Tuning a nanobody against a CsgD family regulator

The target is a DNA-binding transcriptional regulator of the CsgD family from Streptomycetaceae, possibly just one domain of it. The site spans helices and adjoining loops, mixing hydrophobic and polar side chains.

Target sequence: MNNDGPVLSALDAQVLEGVARGESTVQLASRLYLSRQGIEYRVGQMLRRFDAPNRPALVARAHALGVFAAGQWPPRVLPERVK

Starting nanobody: QVQLQESGGGLVQAGGSLRLSCAASGRIDSNTVMGWYRQAPGKEREFVATIFDDGYTTYADSVKGRFTISRDNAKNTVYLQMNSLKPEDTAVYYCAAYEFSFYGSGSSGGGVIYYWGQGTQVTVSS

Structure prediction before any mutation:
């Protein structure tokens, strides 16, 4: 267990899982009932938090930090990483 | 579990202003994502504005620069200040609150639940 790993809101965990599944901003916005701008804002915050230049790097760094359950598809954020 | 009550609607001339309020009760706090939607006669409900848990705001293009969403955490109340009103702003305005779930919380597959208020009529005369 990595106790130093990030802890995400339920919203951000859902956004991150969607990004890891390959959902577009439009798909995320529709599923979460938010504007595209709102989704881009949350993704942008996570890019900065995870020091990631883009969405593929965000997913890779989140995985390396122990945010996702290992060996699982679809990708799932571990419950202990959600506040 | 969550109850939302809008107020502040009414009739106003074009160019005028109104301030809508949404009092929230139940299992809701200052960290809840909230928003405003509207529905004009014969049209589908459309997004107006959202205020996020950290205070970030988003707006529909049609209202940017004229409308401002804000929150008073002490009163558990969200506001929509509507300035420079136009006849096309005529609609029933609904307050919404978002409850996001996560797969470990007992929700099937995760998701979002909307809570809606009753709506308040805004009518802008030309």

All structures and outcomes here are computed, not measured. Numbering runs sequentially along each chain, not by an antibody scheme. Each step mutates the reference, the best nanobody so far, and is compared with it.

Should mutating phenylalanine 100 to leucine be avoided?

Prediction: Yes, binding drops. This CDR3 ring rests against the target's Ala10, Leu11, Leu32 and Leu34. With leucine, the binder has no reliable placement, perhaps because a smaller side chain covers that hydrophobic patch poorly.

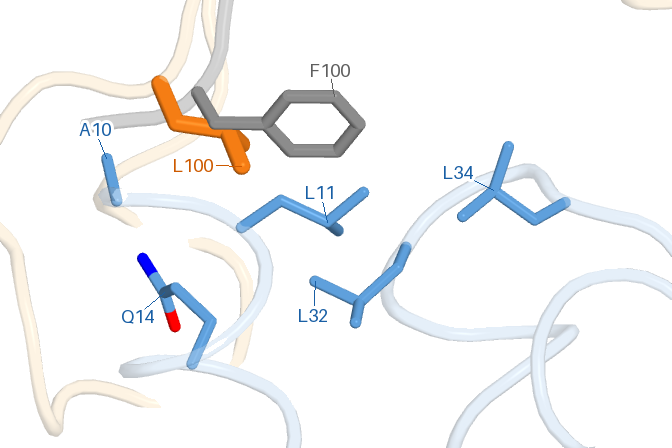
Phenylalanine 100 (gray) to leucine (orange), with target residues including Leu11, Leu32 and Leu34 in blue. Only one of the repeated predictions is pictured each time, with dashes for its possible hydrogen bonds; a bond that most other predictions lack is treated as absent in the text.

Does threonine 58 to tyrosine, with tyrosine 103 to aspartate, improve binding, or is it a liability?

Prediction: It's a major liability. In the reference, CDR2's Thr58 hydrogen-bonds to target Ser35 and touches Gln37, while CDR3's Tyr103 leans on target Arg76. The variant's position is uncertain. Crowding at 58 is plausible, but either mutation could be responsible.

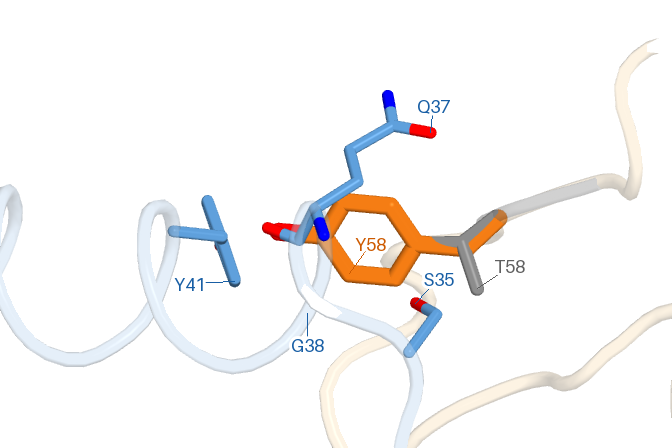
Threonine 58 to tyrosine, overlaid on the earlier pose near target Ser35 and Gln37.

Is aspartate 54 to proline, with tyrosine 56 to phenylalanine, favourable or unfavourable?

Prediction: Strongly unfavourable. In CDR2, Asp54 hydrogen-bonds to target Tyr41 and Gln45, and Tyr56 to target Gln37; both lie against Tyr41. Neither replacement side chain can form those bonds, which may explain why no convincing complex emerges.

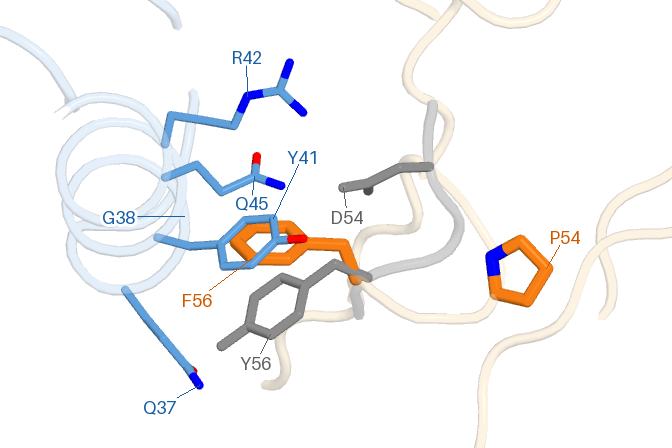
Aspartate 54 to proline and tyrosine 56 to phenylalanine, overlaid on the earlier pose near target Gln37, Tyr41 and Gln45.

Is tyrosine 103 to glycine a gain-of-affinity mutation?

Prediction: No, affinity is about the same. Contact with target Arg76 goes, and binder Tyr98 loses touch with target Leu34. The ring seems dispensable in this setting, though the reference keeps it.

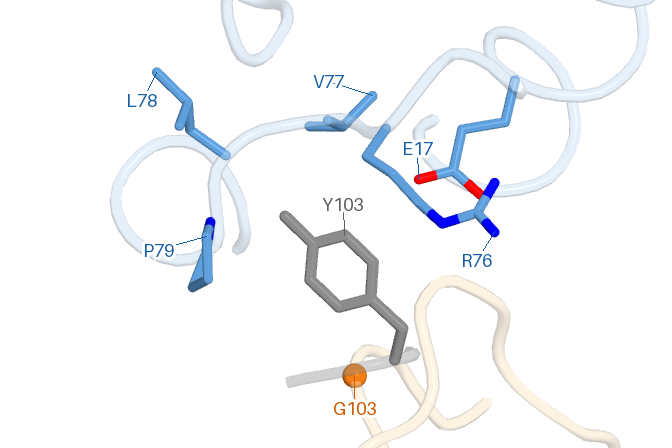
Tyrosine 103 to glycine beside target Glu17 and Arg76.

Is this binder improved by tyrosine 56 to arginine plus glycine 110 to serine?

Prediction: It appears not; binding worsens sharply. The variant cannot be placed with confidence. Binder Tyr56 engages target Gln37 and Tyr41, whereas CDR3's Gly110 only grazes target Gln14, so position 56 is the likelier, though unproven, cause.

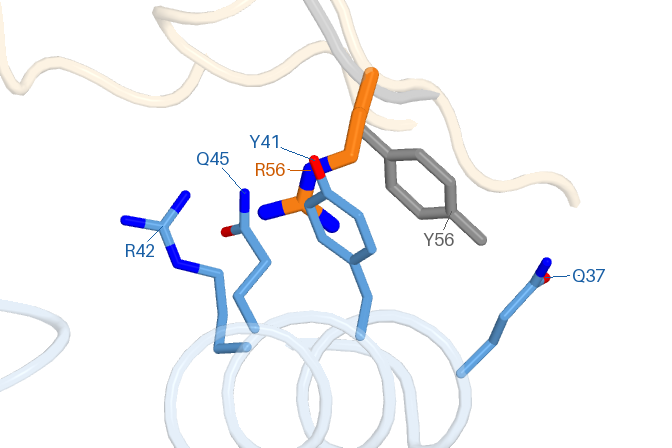
Tyrosine 56 to arginine, overlaid on the earlier pose near target Gln37 and Tyr41.

Should mutating phenylalanine 102 to methionine be avoided?

Prediction: Not necessarily; it's neutral. The CDR3 ring meets target Val77, Pro79 and Val82, while methionine keeps Val82 and shifts to Ala13 and Gln14. The flexible chain seems to trade one surface for another, and the reference stays.

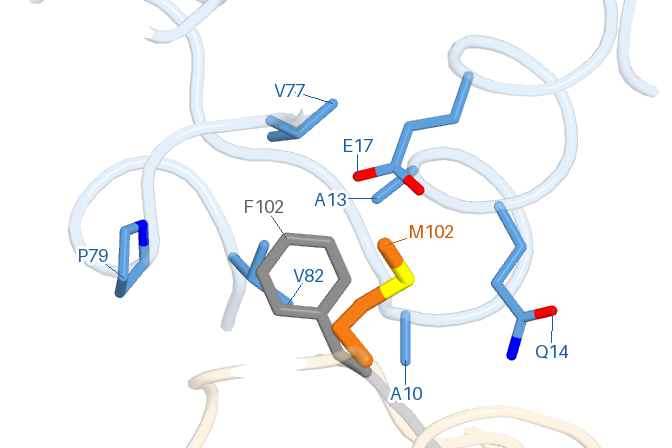
Phenylalanine 102 to methionine among target Ala13, Gln14, Val77 and Val82.

Does phenylalanine 52 to tyrosine improve binding, or is it a liability?

Prediction: It improves binding. This CDR2 ring stays against target Leu11, Leu34 and Gly38 but leaves Arg42 in this model, while binder Phe102 gains contact with target Glu17. The added hydroxyl shows no hydrogen bond to the target, so the contacts don't clearly explain the gain. Tyr52 joins the reference.

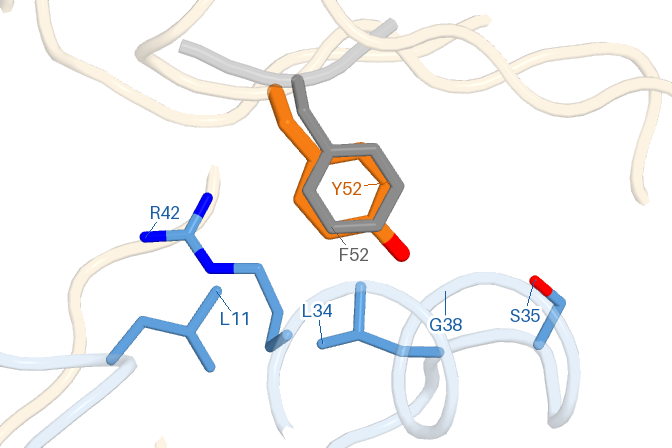
Phenylalanine 52 to tyrosine near target Leu11, Leu34, Gly38 and Arg42.

Is phenylalanine 100 to leucine, with phenylalanine 102 to asparagine, favourable or unfavourable?

Prediction: Very unfavourable. No dependable pose is found. Binder Leu100 already hurts alone, and a small, polar asparagine probably suits the target's Val77, Pro79 and Val82 less well than a ring does.

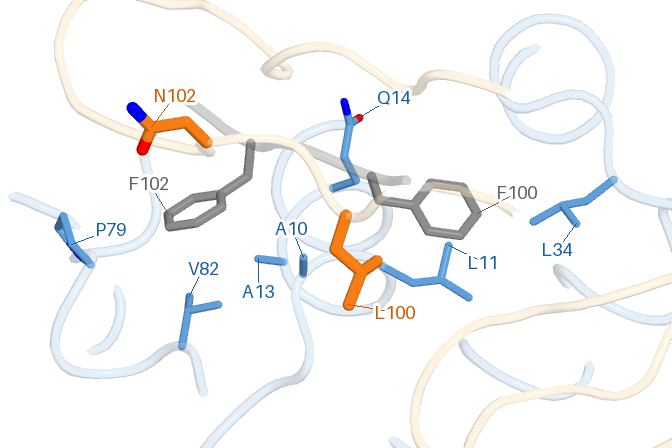
Phenylalanine 100 to leucine and phenylalanine 102 to asparagine, overlaid on the earlier pose near target Leu11, Leu34, Pro79 and Val82.

Does phenylalanine 102 to tryptophan, with glycine 110 to aspartate, bring a gain in affinity?

Prediction: Yes, affinity improves. Tryptophan retains contact with target Ala13, Gln14, Glu17, Val77, Pro79 and Val82, reaches Ala10, and hydrogen-bonds to Val77's backbone. Binder Asp110 has no stable partner, while binder Tyr114 gains a bond to the backbone of target Tyr33. The larger ring, with its NH donor, is a plausible explanation, but neither mutation is tested alone. Both enter the reference.

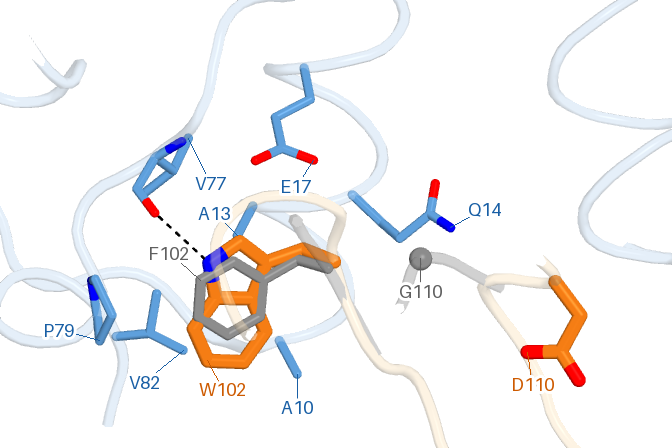
Phenylalanine 102 to tryptophan and glycine 110 to aspartate, with target Ala10, Gln14, Glu17 and Val77.

Is this binder improved by tyrosine 56 to valine?

Prediction: It appears not; binding is far weaker. The docking becomes uncertain. Valine cannot supply the hydrogen bond to target Gln37 and is probably too short to cover Tyr41.

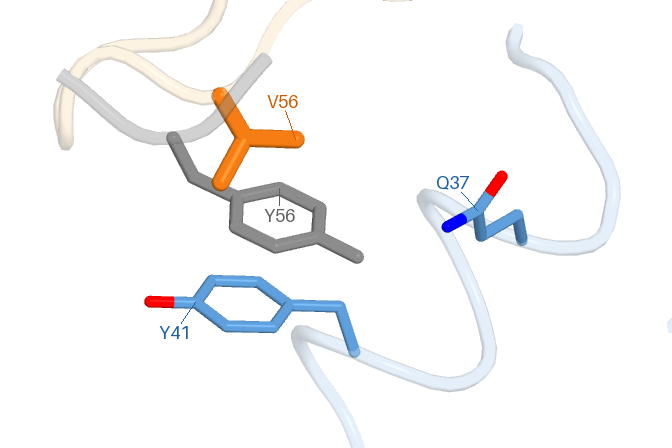
Tyrosine 56 to valine beside target Gln37 and Tyr41.

Should tryptophan 102 to phenylalanine, with tyrosine 103 to glycine, be avoided?

Prediction: Yes, binding drops. Position 102 loses its bond to target Val77 and its contact with Ala10, Gln14, Glu17 and Pro79. Binder Tyr103 by now rests on target Pro74 and Arg76, whereas glycine merely brushes Arg76. Bonds from the binder backbone at 103 and 104 to target Glu17 also vanish. Glycine's earlier neutrality may not hold here, so either mutation could contribute.

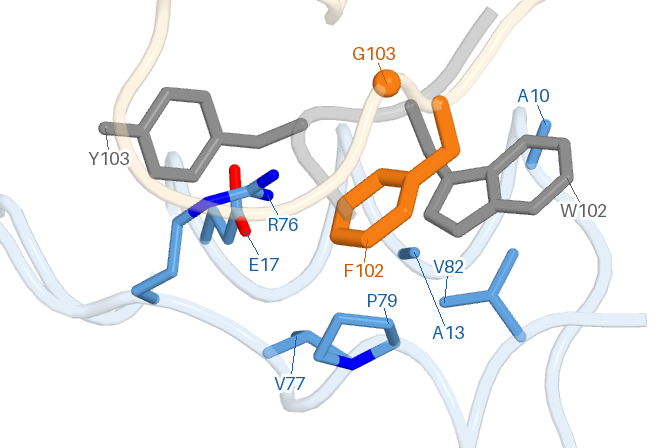
Tryptophan 102 to phenylalanine and tyrosine 103 to glycine near target Glu17, Arg76 and Val77, with the old binder overlaid on the new pose.

Does tyrosine 103 to histidine improve binding, or is it a liability?

Prediction: It's a liability. Histidine hydrogen-bonds to target Arg76 but gives up Pro74, and the backbone bonds to target Glu17 disappear. Binder Trp102 picks up target Leu78 while losing Gln14 and its bond to Val77. The new bond apparently cannot offset a less well seated loop.

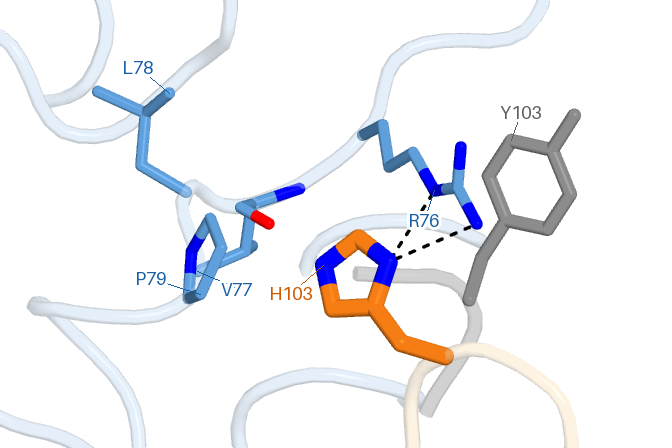
Tyrosine 103 to histidine near target Arg76 and Val77, with the old binder overlaid on the new pose.

Is tyrosine 56 to threonine favourable or unfavourable?

Prediction: Highly unfavourable. The model offers no trustworthy arrangement. Threonine has a hydroxyl, but probably lacks the reach to bond to target Gln37 or lie against Tyr41.

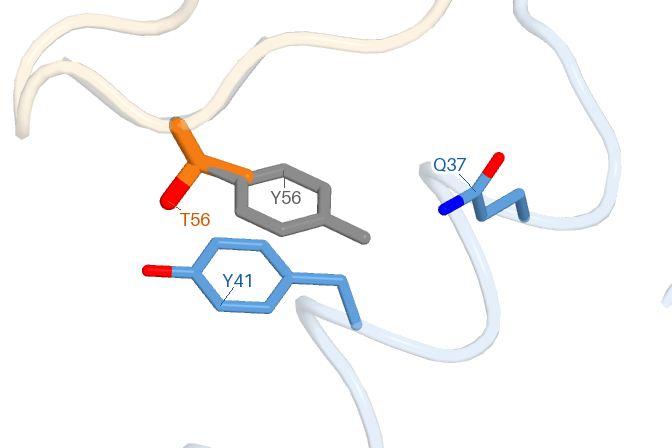
Tyrosine 56 to threonine, overlaid on the earlier pose beside target Gln37 and Tyr41.

Is tyrosine 114 to methionine a gain-of-affinity mutation?

Prediction: Yes, affinity improves. This CDR3 position gives up hydrogen bonds to the backbone of target Leu32 and Tyr33 but still lies against Tyr33. Binder Val112 gains contact with Tyr33 too, and binder Asp110's backbone bonds to target Arg31. A flexible side chain may let the neighbours settle closer. Met114 joins the reference.

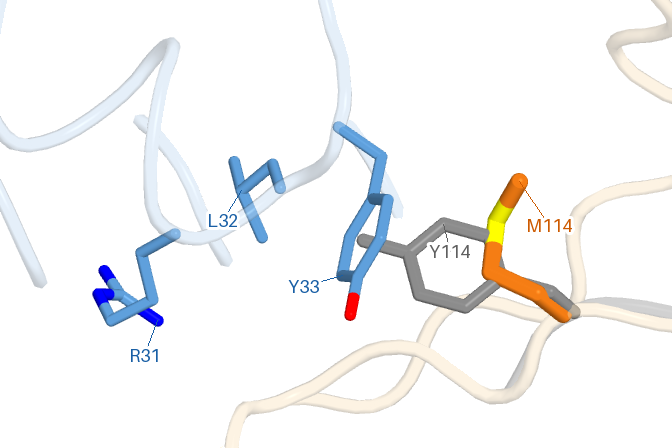
Tyrosine 114 to methionine beside target Arg31, Leu32 and Tyr33.

Is this binder improved by tyrosine 52 to methionine plus glycine 104 to histidine?

Prediction: It appears not; binding worsens. Methionine keeps target Leu34 and Gly38 but loses Leu11 and Arg42, which the current reference touches. Histidine, in CDR3, forfeits the backbone bond to target Glu17 and only skims Arg76. Binder Trp102 loses target Ala10, Gln14 and Glu17, although framework Phe47 gains target Ser35. The mutations' effects cannot be separated.

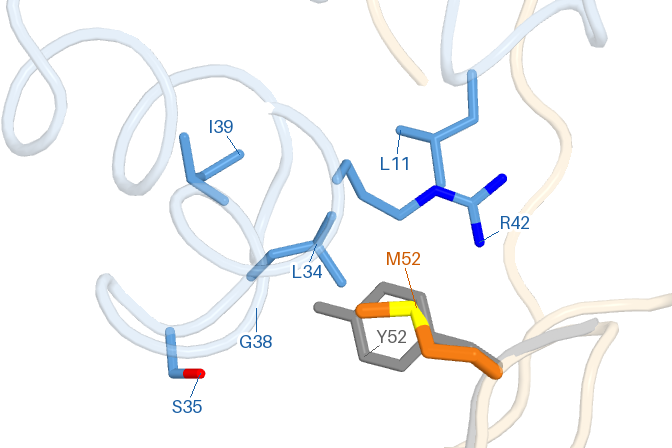
Tyrosine 52 to methionine near target Leu11, Leu34, Gly38 and Arg42.

Should mutating serine 101 to glutamate be avoided?

Prediction: Yes, binding drops. This CDR3 residue keeps its backbone bond to target Gln14, but binder Trp102 and Tyr103 lose their hold on target Glu17, and Trp102's bond to target Val77 breaks. Extra bulk or repulsion from Glu17 may displace the loop.

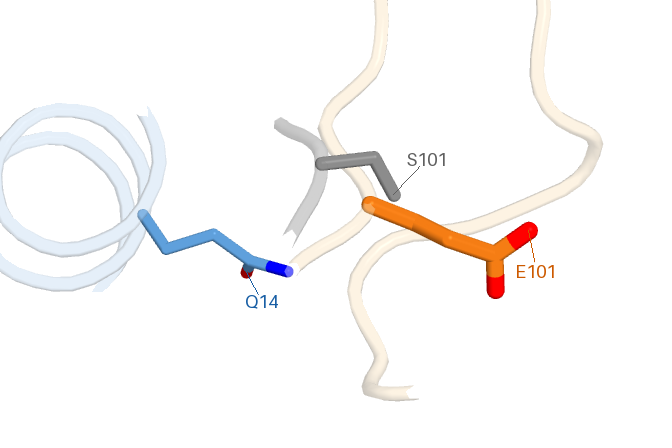
Serine 101 to glutamate beside target Gln14.

The best design overall carries phenylalanine 52 to tyrosine, phenylalanine 102 to tryptophan, glycine 110 to aspartate and tyrosine 114 to methionine. It is predicted to bind far better than the start, with a confidently modelled interface.

Final nanobody: QVQLQESGGGLVQAGGSLRLSCAASGRIDSNTVMGWYRQAPGKEREFVATIYDDGYTTYADSVKGRFTISRDNAKNTVYLQMNSLKPEDTAVYYCAAYEFSWYGSGSSGDGVIMYWGQGTQVTVSS

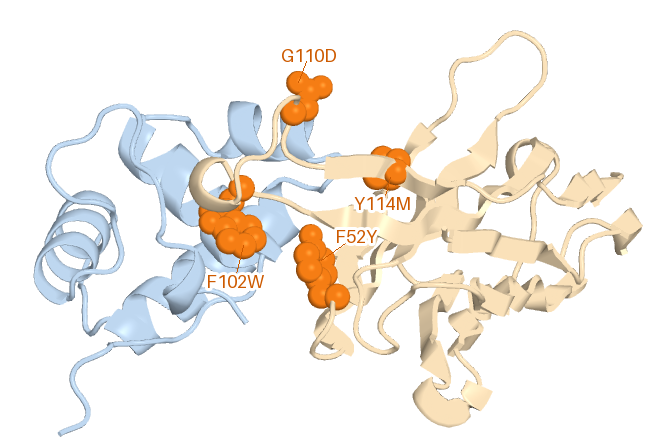
The final complex, with the target pale blue, the binder pale orange and side chains that differ from the start as orange spheres.

For this target, the predictions favour aromatic binder residues on the hydrophobic surfaces: Tyr52 and Phe100 against target Leu11 and Leu34, and Trp102 bridging the helix around target Ala13 and the loop around Val77. Binder Tyr103 and Gly104 supply backbone bonds to target Glu17. Around target Tyr33, the binder places Tyr37, Tyr98, Val112 and, in preference to tyrosine, a flexible Met114.

On the polar side, they favour keeping binder Tyr56 against target Gln37 and Tyr41, alongside hydrogen bonds from binder Asp54 and Thr58 and a salt bridge from binder Asp53 to target Arg42. They argue against short side chains at 56, leucine at 100, glutamate at 101 and histidine at 103, and more broadly against mutations that loosen CDR3 from target Glu17.